The target is a carboxymuconolactone decarboxylase family protein from Stappiaceae: MPVFKEFDEGSSIGDILFSNPERYGSLLQLADNIMRGNGPIPIPDRELIAAYVSGLNACKFCHGVHAAVARQFGVSIDLLRDLLTDGSNAAIDAKQQALLNFVRKLTLEPGKVTERDRVVMVDAGNDPAALKDLVAIVSLFSFFNRLVDGHGIEGNPSIFGRDAGMLHSYGYQSPE

The starting design is a 72-residue minibinder: RKVRFGGEPLRELYREVKEYLRERPKLSPELRRRILREAIDFYELVERVSDDPEERRAAREYAERLRALLRQ

This is the structural model for those sequences.
């Protein structure tokens, strides 16, 4: 059951965001810039990172939506599952492993991030220009995860599929 | 730009909705109808806006199958 009376099992993040467009309109513009704007991280990778952050934070709603978005961009569902299980059995190269290790640390232990973490990631071959964009993605989804979970919204497959299709086709600014 | 949703994602949505409802036989009738209606509305949107004729056809079929479930 949602935490608040106006939400139920059929509710989605849209019910939060559109209830206060003055507050959340700016958030959607920022999200669209981070997730669809120009930058060194390819869009499918941004959605994989979003789904990974959401899985690490156990946000069922955001993980459900963004795993589906990543899949629409061609990311393997098996890859995401492997990344989130005990043991790092995912079929990824050293560059990607270093990136996802940083994402994990920033998600779970943000106060412990240091310059050494940046150096490790760059030495593994990640573009230093991507680091700030990566931080933005992790921060954005940590915010969304808390917003959704703080309202007690879990979603359902109809919502996950709809939201993923819309995000894939139109990005984070809804077409109306 | 071409608006496309992907044949595989559309098929997966249909399967996941059916499985979700099968696993939860105690959902209230109202909530069950709302979940089905949400998927149907999305497939109707896909039929209206997709630039891929195969996607439009698939969406029409999935919507009709889900409408049949509403009538049960």
């Amino acid at each position: 059951m949602p935490v608040f009376k106006e939400f139920d099992e059929g509710s989605s993040i849209g019910d939060i965001l559109f209830s206060n467009p003055e507050r959340y309109g700016s958030l959607l513009q920022l999200a669209d810039n981070i997730m669809r704007g120009n930058g060194p991280i390819p869009i499918p990778d941004r959605e994989l990172i979003a789904a990974y952050v959401s899985g690490l934070n156990a946000c069922k709603f955001c993980h459900g939506v963004h795993a589906a978005v990543a899949r629409q961009f061609g990311v393997s569902i098996d890859l995401l599952r492997d990344l989130l299980t005990d043991g790092s059995n995912a079929a990824i190269d050293a560059k990607q492993q270093a990136l996802l290790n940083f994402v994990r640390k920033l998600t779970l232990e943000p106060g412990k991030v240091t310059e050494r973490d940046r150096v490790v990631m760059v030495d593994a071959g990640n573009d230093p220009a991507a680091l700030k964009d990566l931080v933005a993605i992790v921060s954005l989804f940590s915010f969304f995860n808390r917003l959704v979970d703080g309202h007690g919204i879990e979603g359902n497959p109809s919502i996950f599929g709809r939201d993923a299709g819309m995000l894939h086709s139109y990005g984070y600014q809804s077409p109306e | 730009r071409k608006v496309r949703f992907g044949g595989e994602p559309l098929r997966e949505l249909y399967r996941e909705v059916k499985e979700y409802l099968r696993e939860r036989p105690k959902l209230s009738p109202e909530l069950r109808r709302r979940i089905l209606r949400e998927a149907i509305d999305f497939y109707e949107l896909v039929e209206r806006v997709s630039d891929d004729p195969e996607e439009r056809r698939a969406a029409r079929e999935y919507a009709e199958r889900l409408r049949a479930l509403l009538r049960q």

The site takes in the target's D8–S11 loop, a helical patch around R71 and Q72, and a mostly helical stretch from G155 to Y170. The binder meets it with an N-terminal loop and its first two helices. Nothing here comes from a binding measurement; every structure and outcome is a prediction.

What happens with L31->K, in the binder's second helix?

Result: A large predicted loss. Leucine rests against target E9, and lysine keeps that contact while adding a salt bridge. Elsewhere, binder E16 loses touch with target P157. Exposed charge pairs often earn little because water competes for both partners, but the size of this loss is unexplained.

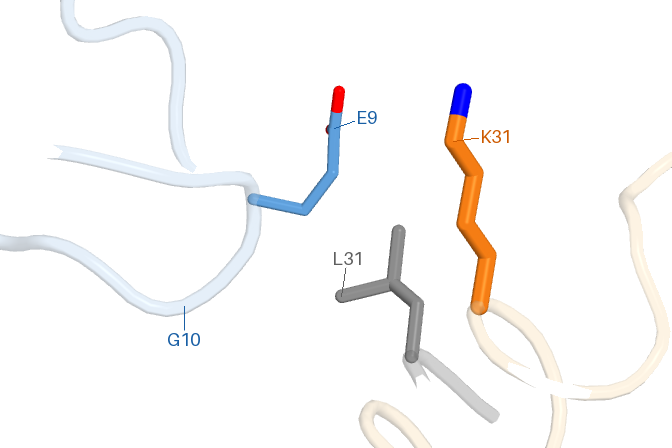
L31->K beside target E9 and G10, with the old side chain gray, the new one orange and target residues blue. Dashes in these pictures mark polar contacts in a single prediction; the discussion ignores those that don't recur across predictions.

What does L27->N do in the loop between the first two helices?

Result: It is predicted to be very harmful. Both side chains only graze target E9, so the contacts offer no explanation. Leucine may help hold the binder's own loop in shape.

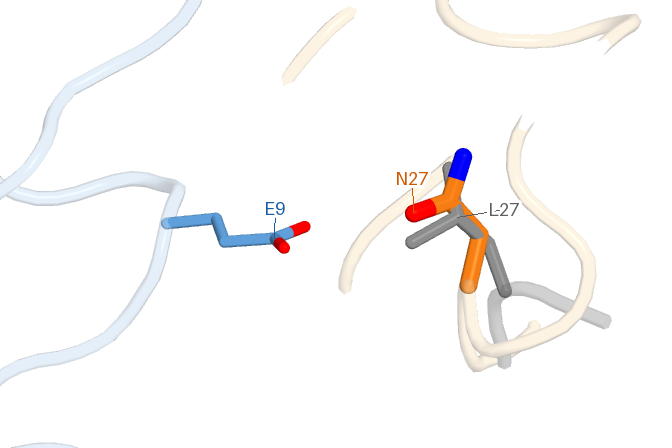
L27->N near target E9.

How does E12->L fare in the first helix?

Result: Predicted affinity decreases. Neither residue does more than brush target R71, while binder E38 stops resting against target S158 and R162. Removing a negative charge near the arginine may be the cost.

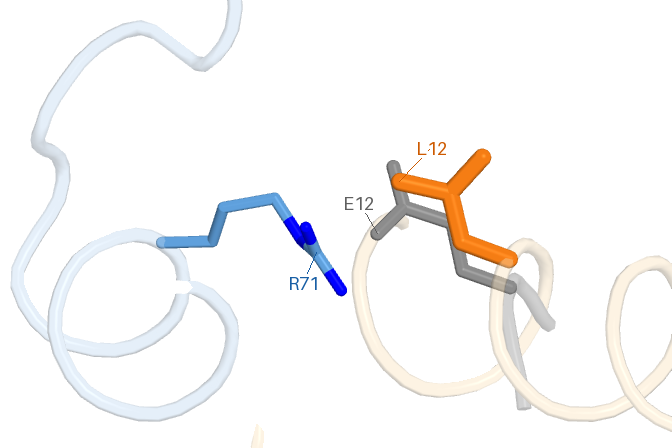
E12->L near target R71.

What about A39->V, in the second helix?

Result: This variant is predicted to bind far more weakly. Alanine scarcely reaches target S158, whereas valine presses against it, as binder L13 now does too. But binder I35 loses its backbone hydrogen bond to S158 and its contact with target N156, and binder V17 leaves target P157. The branched side chain probably wedges the surfaces apart.

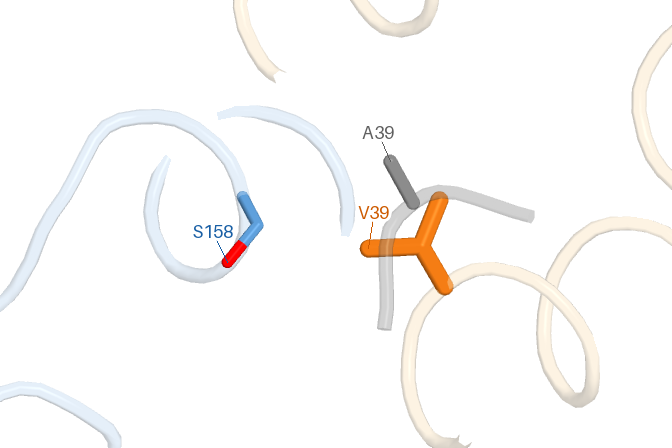
A39->V beside target S158.

What follows from R34->Y, in the same helix?

Result: It is predicted to be strongly deleterious. Arginine forms a salt bridge with target D8, which uncharged tyrosine cannot reproduce. The variant cannot be placed reliably on the target, so its contacts are unknown.

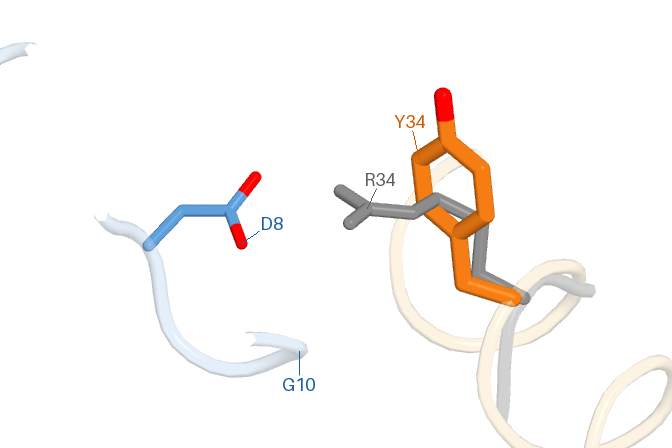
R34->Y laid onto the earlier design's pose, with target D8 and G10.

How does E8->V, early in the first helix, compare?

Result: It is predicted to be neutral, and the starting design remains the best design so far. Neither residue holds a steady target contact. Binder E38 loses the same contacts as with E12->L, suggesting that those alone do not explain that earlier result.

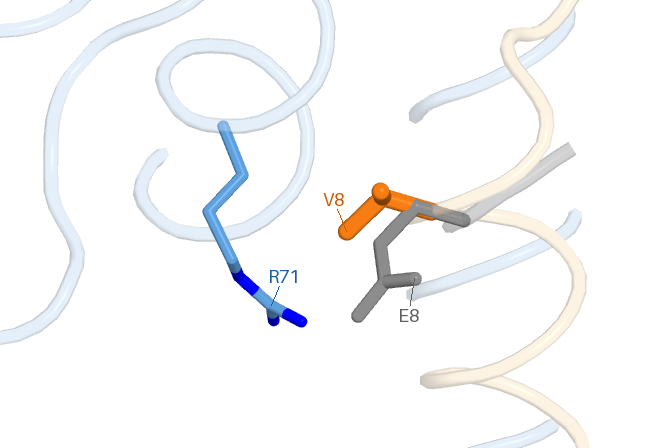
Binder E8->V, shown with target R71.

What does L13->M do in the middle of the first helix?

Result: Predicted affinity increases, and M13 is carried forward in the best design so far. Leucine lies against target G161; methionine keeps that contact and also reaches S158. Glycine leaves a shallow hollow on a helix, and a longer, flexible, unbranched side chain plausibly follows that surface more closely.

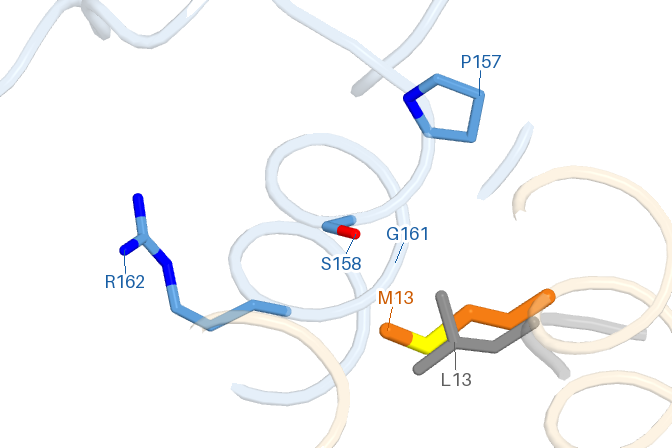
L13->M with target P157, S158, G161 and R162.

With M13 in place, what happens with R34->A?

Result: Predicted affinity decreases sharply. In this design, arginine pairs with target D8, lies against G10 and hydrogen bonds to its backbone. Alanine keeps none of this, and the binder shifts. Its M13 gains target P157, but its F5 leaves G165 and its E16 loses a salt bridge to R71. R34 thus appears to help position the whole binder.

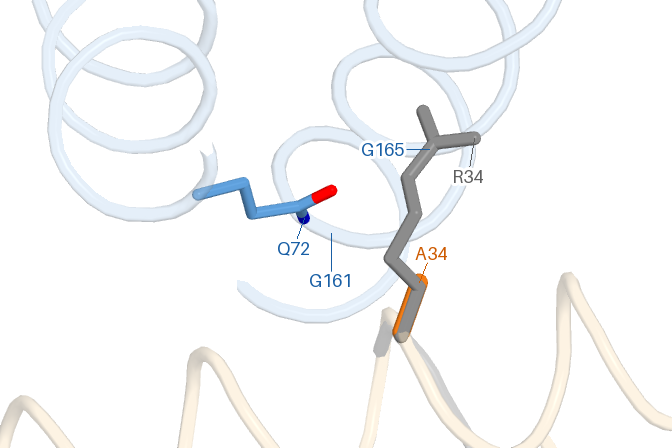
R34->A, with the old binder laid onto the new pose and target Q72, G161 and G165 drawn.

How does A39->Y fare, opposite target S158?

Result: A large predicted loss. Alanine only skims the serine, and with tyrosine no dependable bound arrangement emerges. Together with the valine variant, this suggests there is little room for more than a methyl group.

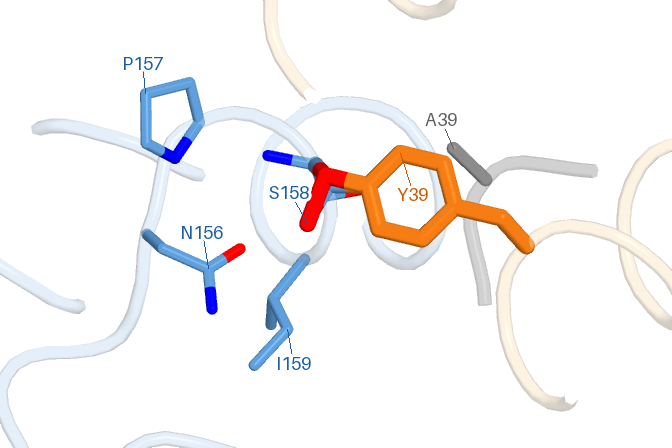
A39->Y with target N156, P157, S158 and I159.

What about R34->S, facing the target's N-terminal loop?

Result: It is predicted to be very harmful, and the variant's placement is uncertain. Serine can hydrogen bond, but it is uncharged and probably too short to replace arginine's links to target D8 and G10. Tyrosine, alanine and serine all point to a need for positive charge with reach.

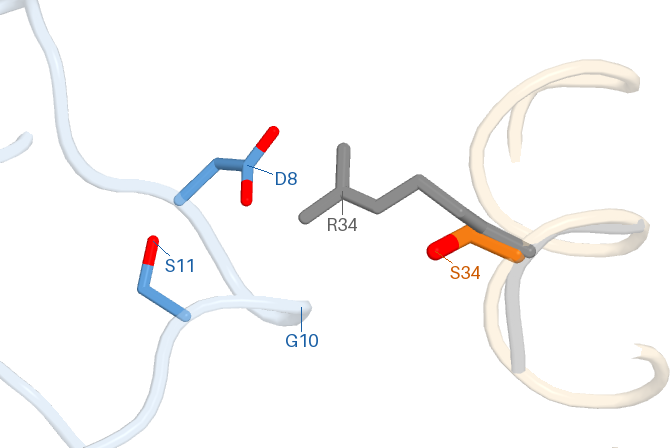
R34->S laid onto the earlier design's pose, with target D8, G10 and S11.

What does E12->D change in the first helix?

Result: It is predicted to be harmless, but is not kept. Glutamate has no steady target contact here, while aspartate forms a salt bridge with target R71. That arginine also ends up near binder R15, and repulsion between the two may cancel the benefit.

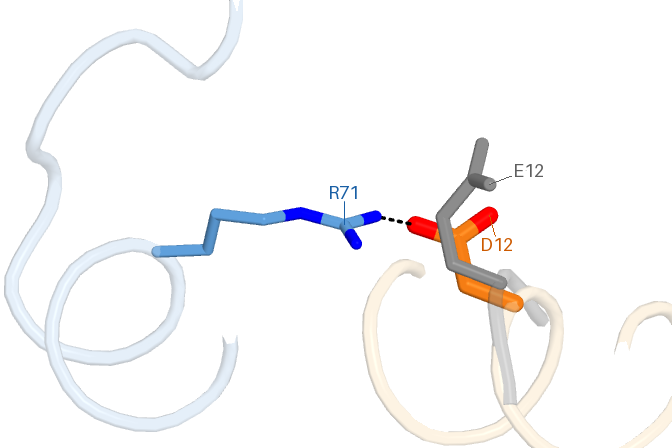
E12->D beside target R71.

How does L31->Y compare, in the second helix?

Result: Predicted affinity is about the same, so leucine stays. Tyrosine retains the contact with target E9, extends to G10, and hydrogen bonds to N156 and the E9 backbone. These new bonds may merely replace ones previously made with water.

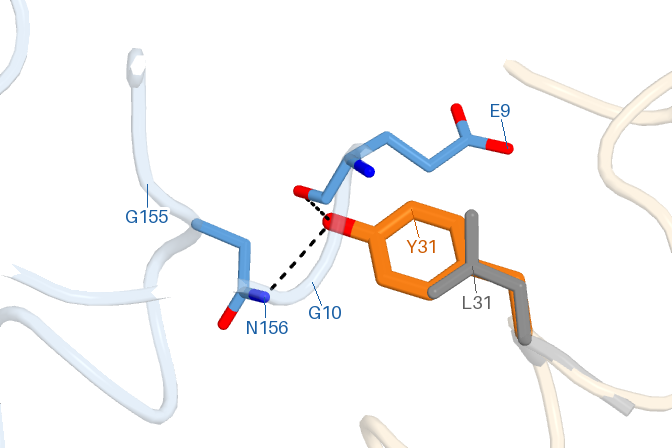
L31->Y with target E9, G10, G155 and N156.

What happens with E16->D, one turn along from M13?

Result: This variant is predicted to bind more tightly and becomes the best design so far. Aspartate still rests on target P157 but gives up glutamate's salt bridge to target R71, which pairs with binder E8 instead. Binder F5 moves from target G165 to Q72 and H168. The shorter acid may free R71 and let the binder's N-terminal end settle more favorably.

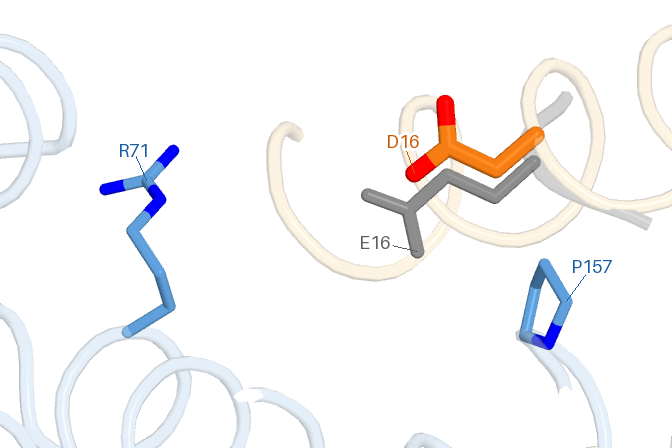
E16->D with target R71 and P157.

With M13 and D16 in place, what does E38->Q do in the second helix?

Result: It is predicted to be neutral and is not adopted. Glutamate lies against target S158 and I159. Glutamine keeps I159 and hydrogen bonds to target N156 and the G10 backbone. Meanwhile, binder F5 trades its packing against target Q72 and H168 for G165 and a backbone hydrogen bond to Q72, and binder P9 leaves R71. The exchanges seem to balance.

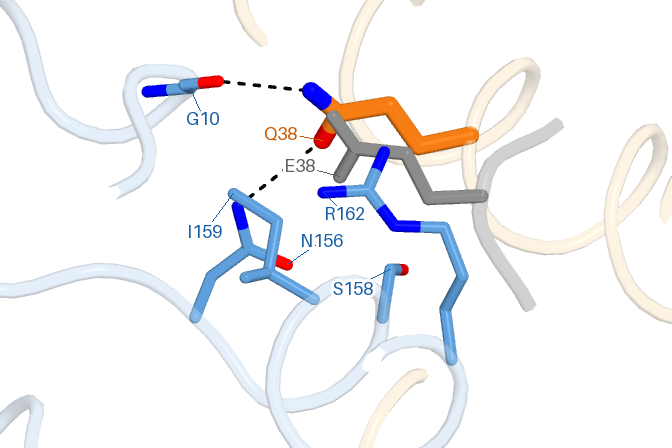
E38->Q with target G10, N156, S158, I159 and R162.

How does R33->A, in the same helix, fare?

Result: It is predicted to be harmless, and arginine stays. Neither residue engages the target steadily. The contrast with neighboring R34 suggests that the placement of a positive charge matters more than the binder's net charge.

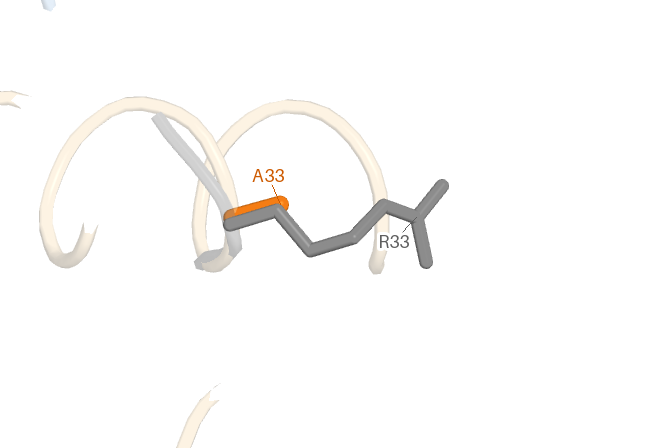
R33->A, with no target residue close enough to draw.

The best design overall carries L13->M and E16->D, and is predicted to bind far more tightly than the start: RKVRFGGEPLREMYRDVKEYLRERPKLSPELRRRILREAIDFYELVERVSDDPEERRAAREYAERLRALLRQ

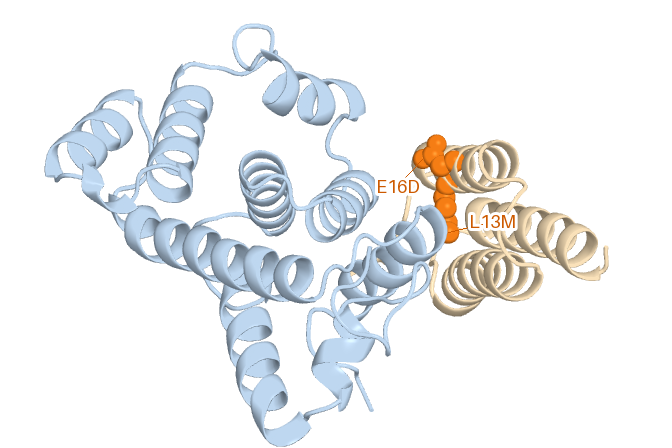
The final complex, with the target pale blue, the binder pale orange and the side chains from L13->M and E16->D as orange spheres.

So what does this target want? At its acidic N-terminal loop, the predictions favor arginine at binder position 34, reaching both D8 and the G10 backbone. Over target S158 and G161, they favor flexible methionine at position 13, with small alanine at 39 apparently leaving room for the binder's I35 backbone to bond to S158. Binder F5, V17, Y20, F42 and L45 supply further hydrophobic contact in the model, although none was varied.

Around target R71, the predictions favor acids in the right places. Short aspartate at binder position 16 rests on target P157, while binder E8 and E12 pair with the arginine in the final model. Either acid serves at 12. Position 31 accepts leucine or tyrosine, and 38 accepts glutamate or glutamine.

The predictions argue against replacing binder R34, adding bulk at 39, swapping the acid at 12 for leucine, or putting asparagine at 27 or lysine at 31. They also caution against chasing polar contacts for their own sake: several variants add a salt bridge or hydrogen bonds with no predicted gain in affinity.